Side-chain replacements in a nanobody against a nucleoside diphosphate hydrolase

The target was a nucleoside diphosphate hydrolase from Entomoplasmataceae: MEILDLYDCNKIKTGKTMIRGEKVPNGYYRLVVKIAIFNSRNEMLIQRINKSPSYPSIFKWFDKWDISVSGSATTGDNSWQAAQREVKEELGLIISFENQVPKMSFTWSDGFIDIYIKENFDVDLKTLTLQPEEVAEVKWASKEQVLNLISKKEFVAWKPEIIELLFKRDSKDGTLNIKK

The starting nanobody, numbered sequentially like the target, was: QVQLVESGGGSVQAGGSLRLSCAASGSTSNLEIMGWFRQAPGKEREGVAALYVGSGSTYYANSVKGRFTVSLDNAKNTVYLQMNSLKPEDTALYYCAAVEKQELPIPPKNLSFYWGQGTQVTVSA

This is the structural model for those sequences.
């Protein structure tokens, strides 16, 4: 049972908490982190969501692909700490996001989503330690492959424009100006 | 906000039937999924059945397939769970749950649910 910190509308921790999976109290927000991992060939690590019966049952009826990692920030996490922890838990990978800001952030009705990107990460996927309750399998996918899976409703329903932004990241010509 | 109120629980002998009801009130127009969970003493809460409000598609845990039927009355915003051929292992506190349409691609593990208070079902041998 995981405990989440609750934030106010300005993304500041309120000191209150909630149990993950319960209704977010009105006027409060939670933090979700998402991570997109790319190899040197500009392919994204994608995961197939596990249909394990040990997870809440609504989840078990999705047989879809998603980006590399998604997870909830838990009590005591800041954003990049949550991102690091979720990558380790789901994929068994140690990737540092220490003191980094997210590449993109979104706000929705009961939360914030922070998206982190790891580039040029050439790992043999056979060496990963997948969390069996959450991740069924992984593969490298090109932008075109991800967009095709979305069009066939075999991928989580990301807006194609957001997927294109994730793949068109530029360290030199800067759609986003992120200082390191 | 949405409130969920369960009813129809009770005691029955093995092989019997019960029908649970869950009335949804409040801002219900944005609900995407309604369903049923159960929790037996000392066990984790588990999913039983779910229904997608728009498409009407239904889903069941393997342990209840062929015995339980989930249905929706849109006019009353009420979801039902018809439980037939009940077994002692079906004894649990049954919760109604609902999920709103998602604005962004949120995986199921990150969903926020509305929950009812639960209704007890007891099946004696």
């Amino acid at each position: 049972m995981e405990i989440l910190d609750l934030y106010d509308c300005n993304k500041i921790k309120t000191g209150k908490t909630m149990i993950r999976g319960e209704k977010v109290p009105n006027g409060y927000y939670r933090l979700v982190v998402k991570i997109a991992i790319f190899n040197s060939r500009n392919e994204m690590l994608i995961q197939r969501i596990n249909k394990s019966p040990s997870y809440p049952s609504i989840f078990k009826w999705f047989d879809k692909w998603d980006i590399s990692v998604s997870g909830s920030a838990t009590t005591g996490d800041n954003s990049w700490q949550a991102a690091q922890r979720e990558v380790k838990e789901e994929l068994g990978l140690i990737i540092s996001f220490e003191n980094q800001v997210p590449k993109m952030s979104f706000t929705w009705s009961d939360g914030f989503i922070d998206i982190y990107i790891k580039e040029n990460f050439d790992v043999d996927l056979k060496t990963l330690t997948l969390q069996p309750e959450e991740v069924a399998e992984v593969k490298w996918a090109s932008k075109e492959q991800v967009l095709n899976l979305i069009s066939k409703k075999e991928f989580v329903a990301w807006k194609p424009e957001i997927i294109e932004l994730l793949f068109k990241r530029d360290s030199k010509d800067g759609t986003l100006n992120i200082k390191k | 906000q949405v409130q969920l109120v369960e009813s129809g629980g009770g005691s029955v002998q093995a092989g019997g039937s019960l029908r649970l009801s869950c009335a949804a009130s409040g801002s219900t127009s944005n609900l995407e999924i309604m369903g049923w969970f159960r929790q037996a003493p000392g066990k984790e809460r588990e999913g039983v059945a779910a229904l997608y409000v728009g498409s009407g598609s239904t889903y069941y845990a393997n342990s209840v397939k062929g015995r339980f039927t989930v249905s929706l009355d849109n006019a009353k915003n009420t979801v039902y769970l018809q439980m037939n051929s009940l077994k002692p292992e079906d004894t649990a506190l049954y919760y109604c749950a609902a999920v709103e349409k998602q604005e962004l691609p949120i995986p199921p593990k990150n969903l926020s649910f509305y929950w009812g208070q639960g209704t007890q079902v007891t099946v004696s041998a």

All structures and outcomes here are computed predictions, unverified by experiment.

The first variant changed CDR3 of the starting template: Pro108 to Lys, Leu111 to Phe and Ser112 to Asp. Pro108 had rested against target Phe62, Leu111 had grazed target Gly21 and Arg30, and Ser112 had hydrogen-bonded to the backbone of target Glu22 and Val24. These replacements lowered predicted affinity. No reliable pose emerged, leaving the cause open.

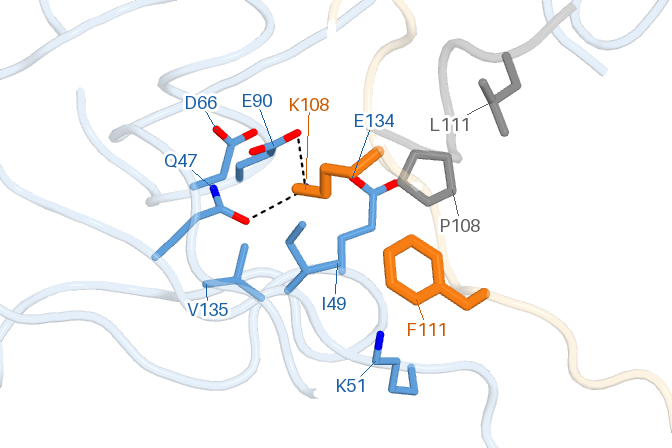
Pro108 to Lys and Leu111 to Phe with target Lys51, Asp66 and Glu90; old side chains are gray, new ones orange and target residues blue. These views use one predicted model apiece and draw its polar contacts as dashes; the description keeps to bonds found in a majority of the models.

The next combined Glu103 to Ile, Pro108 to Ala and Ser112 to Tyr. Glu103, also in CDR3, had touched target Trp108 and bonded to the backbone of target Ser109. The modelled binder became less sticky. Its placement was uncertain, but neither Ile nor Ala could supply what it replaced, a polar group and a rigid ring respectively.

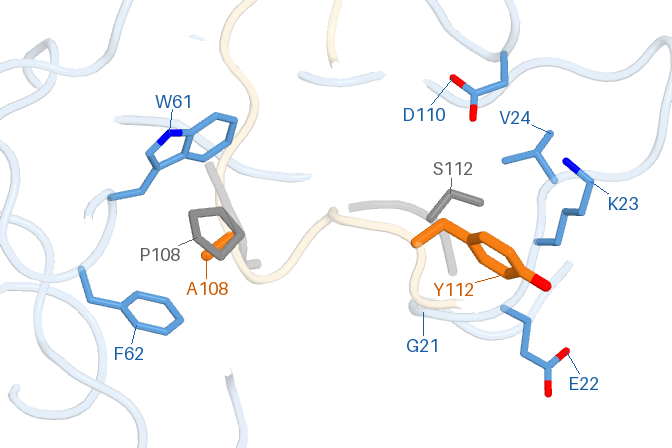
Ser112 to Tyr and Pro108 to Ala with target Glu22, Val24 and Phe62.

Ile106 to Pro, Ser112 to Ala and Phe113 to Met followed. Ile106 had leaned on target Trp108, and Phe113 had paired its backbone with target Gly21 and Lys23. This variant was expected to bind less tightly than the template. It had no dependable pose, though losing the Ser112 hydroxyl may have contributed.

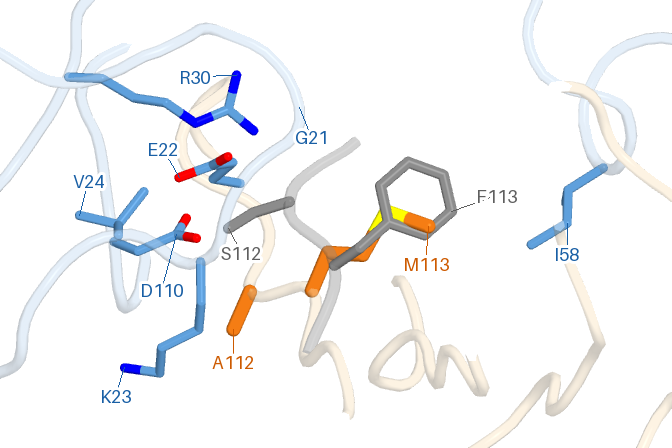
Phe113 to Met and Ser112 to Ala, laid onto the template's pose, with target Gly21, Glu22 and Lys23.

Then came Pro108 to Trp, Lys109 to Asn and Tyr114 to Asp. Lys109 had formed salt bridges with target Glu90 and Glu134 and bonded to the backbone of target Ser70, while Tyr114 had lain against target Lys23. Computed affinity fell. Without a trustworthy pose, no single replacement could be blamed.

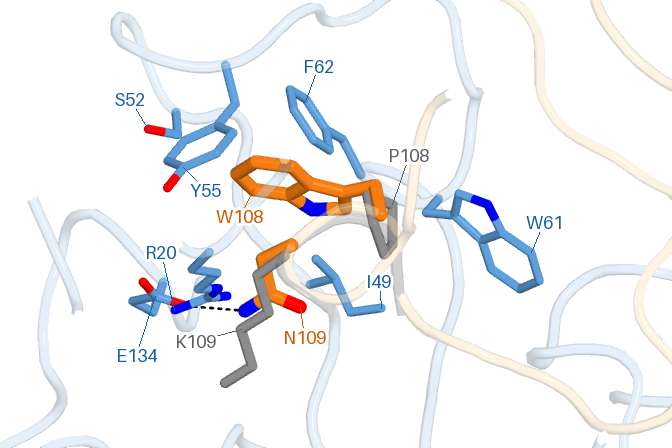
Lys109 to Asn and Pro108 to Trp with target Tyr55, Phe62 and Glu134.

Lys109 to Asn was also tried with Pro105 to Val and Ile106 to Gln. Pro105 had sat against target Val156 and Trp158, its backbone bonded to target Lys34. The set made the binder stickier in the model and became the template. Val105 kept the Lys34 and Trp158 contacts, Gln106 met target Val32, and Asn109 bonded to target Arg20 and Glu134. Binder Glu103 gained a salt bridge with target Arg30, perhaps offsetting those lost at 109, but the contacts did not clearly explain the gain.

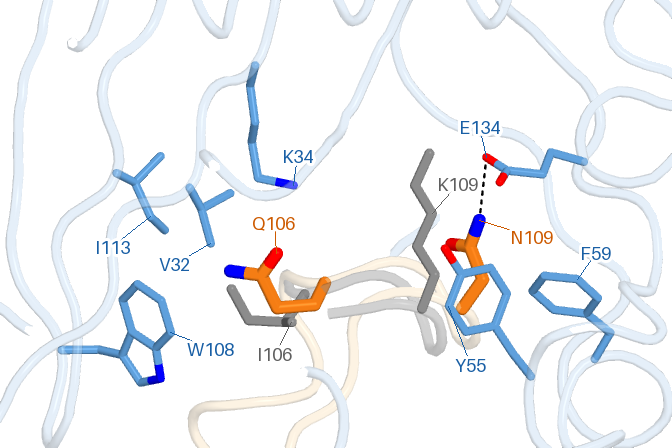
Lys109 to Asn and Ile106 to Gln with target Val32, Tyr55 and Glu134.

On this template came Tyr52 to Ala, Leu104 to Val and Val105 to Ala. Tyr52 in CDR2 had brushed target Phe62, Leu104 had touched that ring and paired backbones with target Ala157, and Val105 had contacted target Lys34 and Trp158. The variant was predicted to bind about as tightly, and the template stayed. Ala52 made no lasting contact, Val104 found target Trp108 and Ile113, and Ala105 kept both partners, so gains and losses probably balanced.

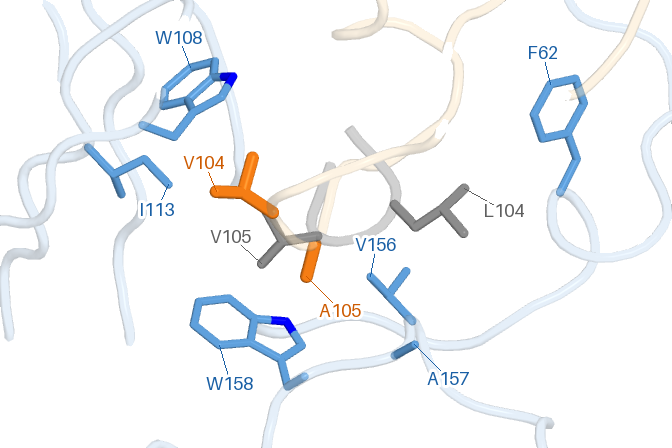
Val105 to Ala and Leu104 to Val with target Trp108, Ile113 and Trp158.

Next were Tyr59 to Ile, Phe113 to His and Tyr114 to Phe. Tyr59 in CDR2 had packed against target Trp61, while the other two had lined target Gly21 and Lys23. Predicted affinity dropped sharply. The model could not settle on a pose, so the reason remained unclear.

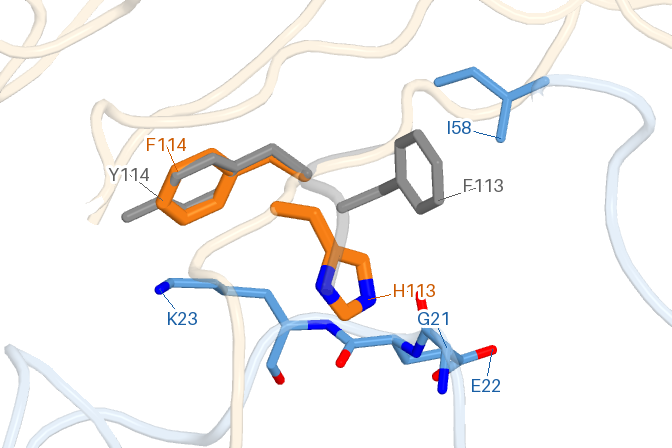
Phe113 to His and Tyr114 to Phe, laid onto the template's pose, with target Gly21 and Lys23.

Tyr114 to Phe was then joined by Tyr52 to Phe and Leu111 to Arg. Tyr52 and Leu111 had both skimmed target Phe62, and Leu111 also target Gly21 and Arg30. The modelled binder was far less sticky, with no credible pose. Arg111 might have repelled Arg30, although the loss of the Tyr114 hydroxyl, shared with the previous variant, was also suspect.

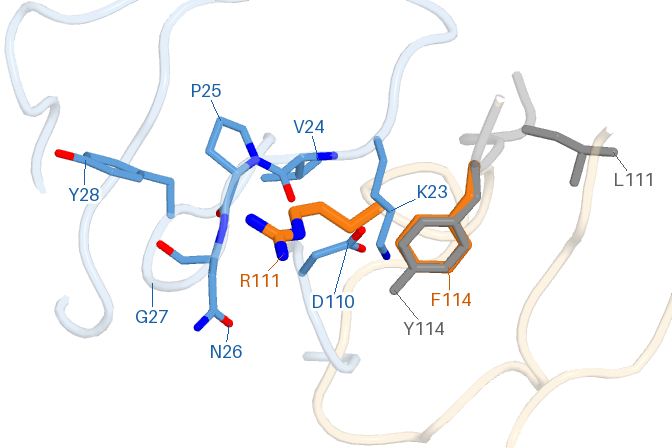
Leu111 to Arg and Tyr114 to Phe, laid onto the template's pose, with target Lys23, Val24 and Asn26.

Another variant carried Leu104 to Phe, Val105 to Pro and Asn109 to Lys, the latter two being reversions. Leu104 had contacted target Phe62 and Ala157, Val105 target Lys34 and Trp158, and Asn109 target Arg20, Tyr55 and Glu134. It was expected to bind more tightly and became the template. Phe104 nestled among target Phe106, Trp108, Ile113, Trp158 and Ile162, Pro105 regained target Val156, and Lys109 recovered its salt bridges. Better filling of that hydrophobic pocket and restored charge pairing plausibly both helped.

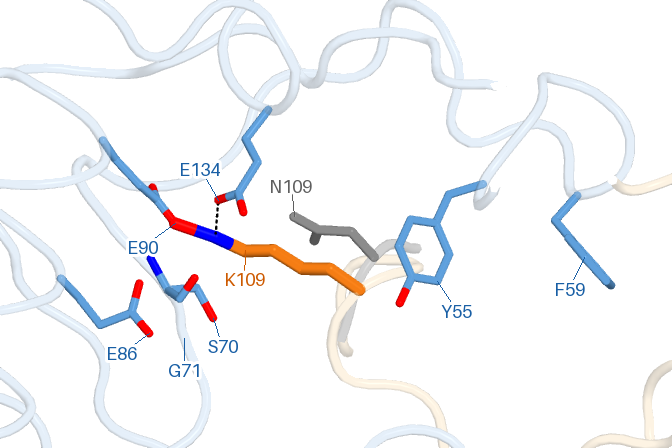
Asn109 to Lys with target Ser70, Glu90 and Glu134.

Tyr52 to Arg, Tyr59 to Lys and Ser112 to Thr came next. Both tyrosines now lay against target Lys60, and Ser112 bonded to target Glu22, Arg30 and Asp110. The replacements greatly reduced computed affinity. Arg52 lost steady contact, Lys59 only grazed target Ile58, and Thr112 touched Glu22 without hydrogen bonding. Positive charges probably suited Lys60 poorly, and threonine's extra methyl may have displaced its hydroxyl.

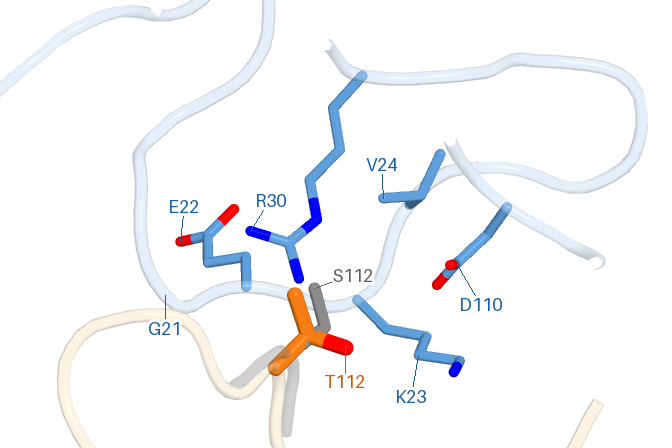
Ser112 to Thr with target Glu22, Arg30 and Asp110.

The following variant had Pro107 to Asp, Lys109 to Arg and Asn110 to Asp. Pro107 had rested on target Ser70, Lys109 had paired with target Glu90 and Glu134, and Asn110 had bonded to target Arg30, Ser70 and Ser72. The binder became much less sticky in the prediction. Asp110 gained a salt bridge with target Arg20, but Arg109 lost Glu90, and Asp107 sat near target Asp66 and Glu90. Repulsion in that acidic patch was a likely cost.

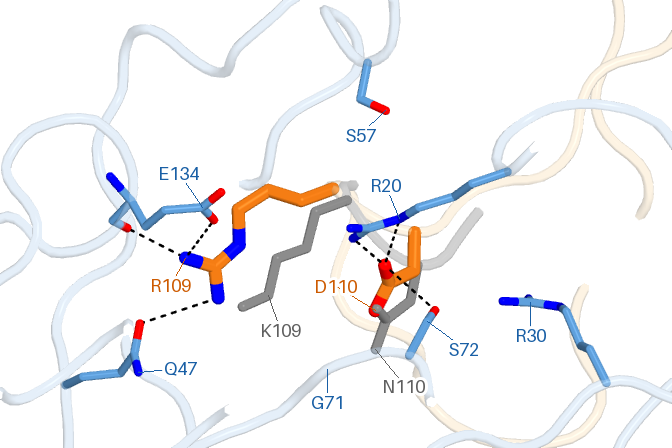
Lys109 to Arg and Asn110 to Asp with target Arg20, Ser72 and Glu134.

Pro105 to Met, Pro107 to Gly and Phe113 to Trp were tried together. Pro105 had covered target Val156, Ala157 and Trp158, Pro107 target Ser70, and the Phe113 ring target Phe59. This variant was predicted to bind far less tightly. Trp113 kept the old contacts, Gly107 hardly touched the target, and Met105 entered the pocket used by binder Phe104. Removing both prolines may have loosened the loop.

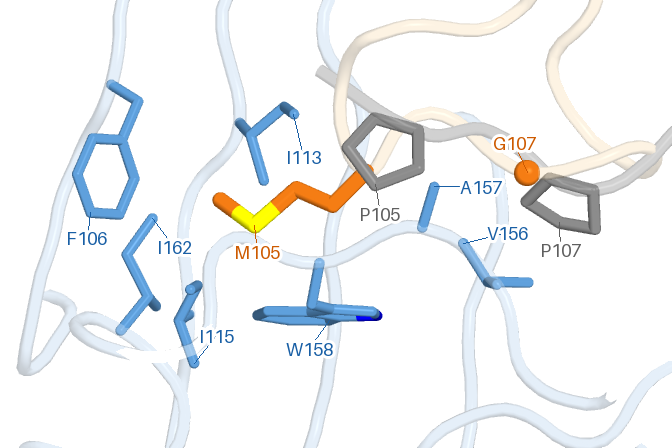
Pro105 to Met and Pro107 to Gly with target Phe106, Ile113 and Trp158.

Asn110 to Ser, Leu111 to Ile and Tyr114 to Glu followed. Asn110 had bonded around target Ser70 and Ser72, Leu111 had met target Trp61, and Tyr114 target Lys23. Modelled affinity fell steeply. No firm pose was available to explain it, but an acid facing Lys23 evidently did not rescue this combination.

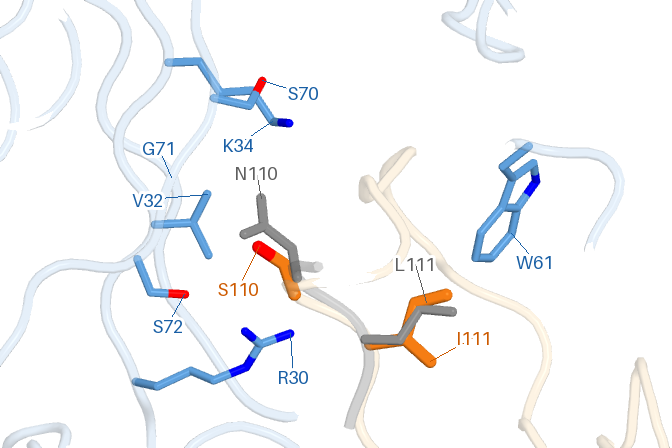
Asn110 to Ser and Leu111 to Ile with target Arg30, Trp61 and Ser72.

Then came Phe104 to Tyr, Pro105 to Gly and Phe113 to His. Phe104 had filled the hydrophobic pocket, Pro105 had lain beside it on target Trp158, and Phe113 had touched target Phe59. The computed binder was much less sticky and could not be placed reliably. A buried hydroxyl, a floppier backbone or a more polar ring at 113 could each have hurt.

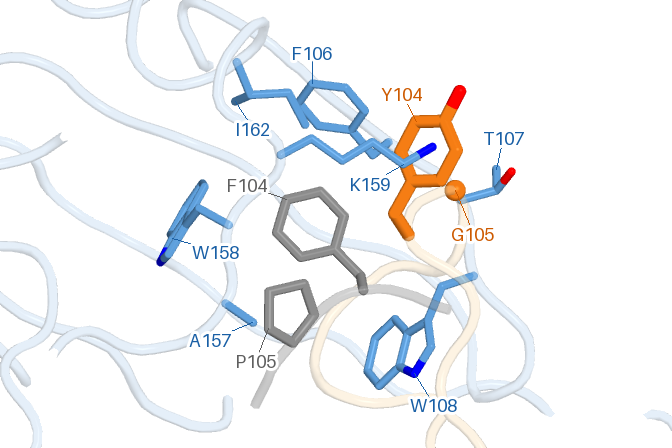
Phe104 to Tyr and Pro105 to Gly, laid onto the template's pose, with target Phe106, Trp108 and Trp158.

Phe104 to Trp was combined with Gln106 to Ile and Asn110 to Asp. Phe104 had occupied the pocket, Gln106 had bonded to target Lys34 and touched target Trp108, and Asn110 had bonded to target Arg30, Ser70 and Ser72. The variant was expected to bind more tightly and became the template. Trp104 held the same hydrophobic partners, Ile106 packed against target Val32 and Trp108, and Asp110 added a salt bridge with target Arg20 while keeping Arg30 and Ser72. The larger ring, nonpolar packing and new charge pair could all have contributed. Asp110's earlier poor showing probably reflected its companions.

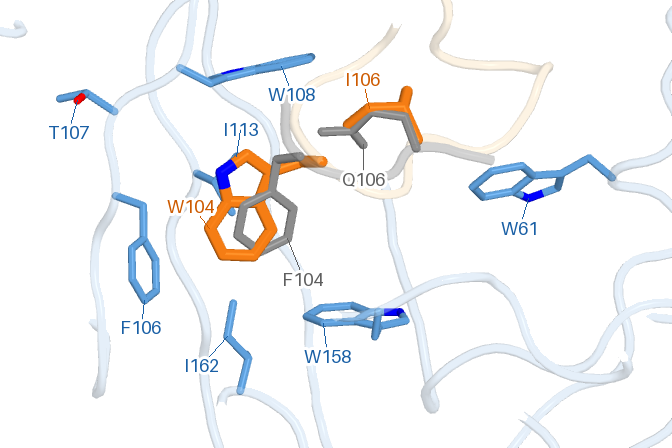
Phe104 to Trp and Gln106 to Ile with target Phe106, Trp108, Ile113 and Trp158.

Next came Ile106 to Gln, Asp110 to Leu and Phe113 to His. Ile106 had touched target Val32 and Trp108, Asp110 target Arg20 and Ser72, and Phe113 target Gly21, Lys23 and Phe59. Predicted affinity dropped heavily, and no convincing pose remained. Gln106 had been tolerated before, which pointed toward His113 or toward Leu110, whose side chain cannot make polar bonds.

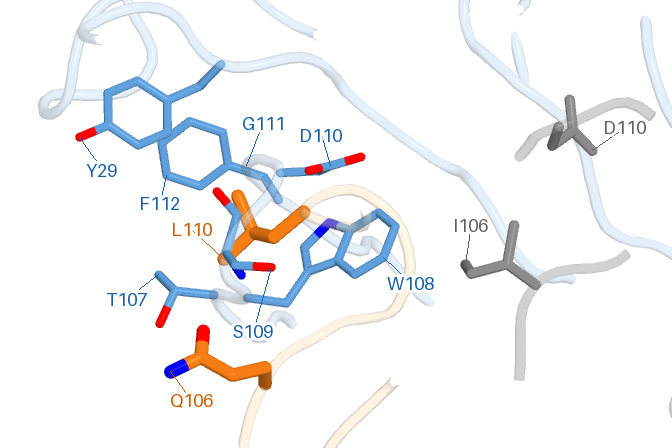
Asp110 to Leu and Ile106 to Gln, laid onto the template's pose, with target Tyr29, Trp108 and Asp110.

Lys109 to Arg, Ser112 to Thr and Phe113 to Tyr were all conservative. Lys109 had bridged to target Glu86 and Glu90, Ser112 had bonded to the target Glu22 backbone, and Phe113 had paired with target Gly21 and Lys23. The modelled binder was far less sticky. The pose shifted, Arg109 paired with target Glu2 and Glu134 instead, and Thr112 and Tyr113 lost the old hydrogen bonds. This stretch seemingly had little room for added bulk.

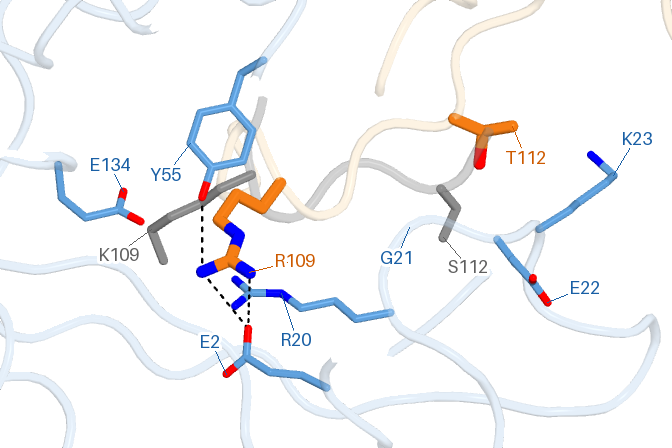
Lys109 to Arg and Ser112 to Thr with target Glu2, Arg20, Glu22 and Glu134.

Ile106 to Thr, Leu111 to Ser and Ser112 to Gly shrank residues that had contacted, respectively, target Val32 and Trp108, target Gly21 and Arg30 (faintly), and target Glu22. The variant was predicted to bind less tightly. It took a different pose, with Thr106 scarcely engaged, Gly112 without a steady partner and the Ser111 backbone bonded to target Lys51. Lost packing and the missing hydroxyl at 112 may have freed the loop.

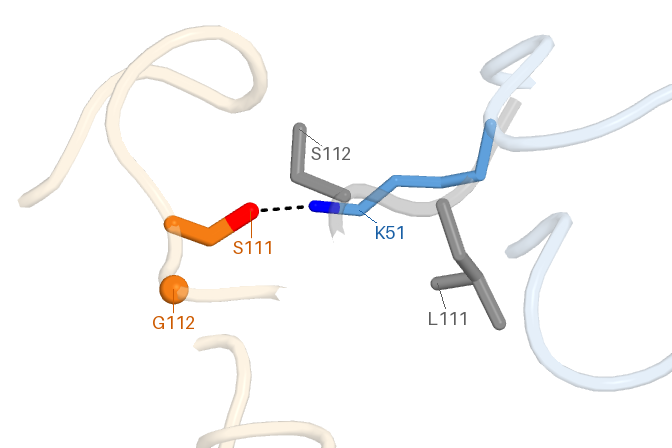
Ser112 to Gly and Leu111 to Ser with target Lys51, the template laid onto the new pose.

The best design overall came from the variant with Phe104 to Trp, Gln106 to Ile and Asn110 to Asp. After the reversions, it differed from the start only by Leu104 to Trp and Asn110 to Asp. It was predicted to bind far better than the start, with moderate confidence in its interface.

Its sequence was: QVQLVESGGGSVQAGGSLRLSCAASGSTSNLEIMGWFRQAPGKEREGVAALYVGSGSTYYANSVKGRFTVSLDNAKNTVYLQMNSLKPEDTALYYCAAVEKQEWPIPPKDLSFYWGQGTQVTVSA

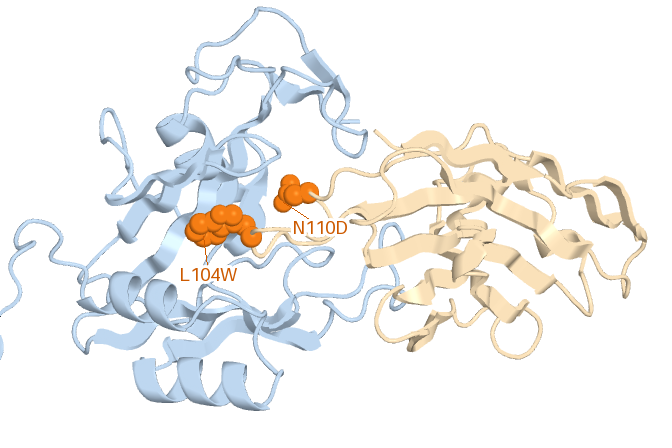
The whole final complex, with the target pale blue, the binder pale orange and side chains differing from the start as orange spheres.

The predictions favored an interface carried mainly by CDR3, although no replacement was tested singly. They favored Trp or Phe at binder 104 for the pocket of target Phe106, Trp108, Ile113, Trp158 and Ile162, with Ile106 beside it and prolines at 105, 107 and 108, though 105 also tolerated Val and Ala. Lys109 suited target Glu86 and Glu90, and Asp110 suited target Arg20 and Ser72. Ser112, Phe113 and Tyr114 were best left along target Gly21 to Lys23, as was Leu111, since every variant altering any of them fared worse. The predictions argued against an acid at binder 107, Arg at 109, a nonpolar side chain at 110, glycine in place of the prolines, and positive charges at 52 and 59 facing target Lys60.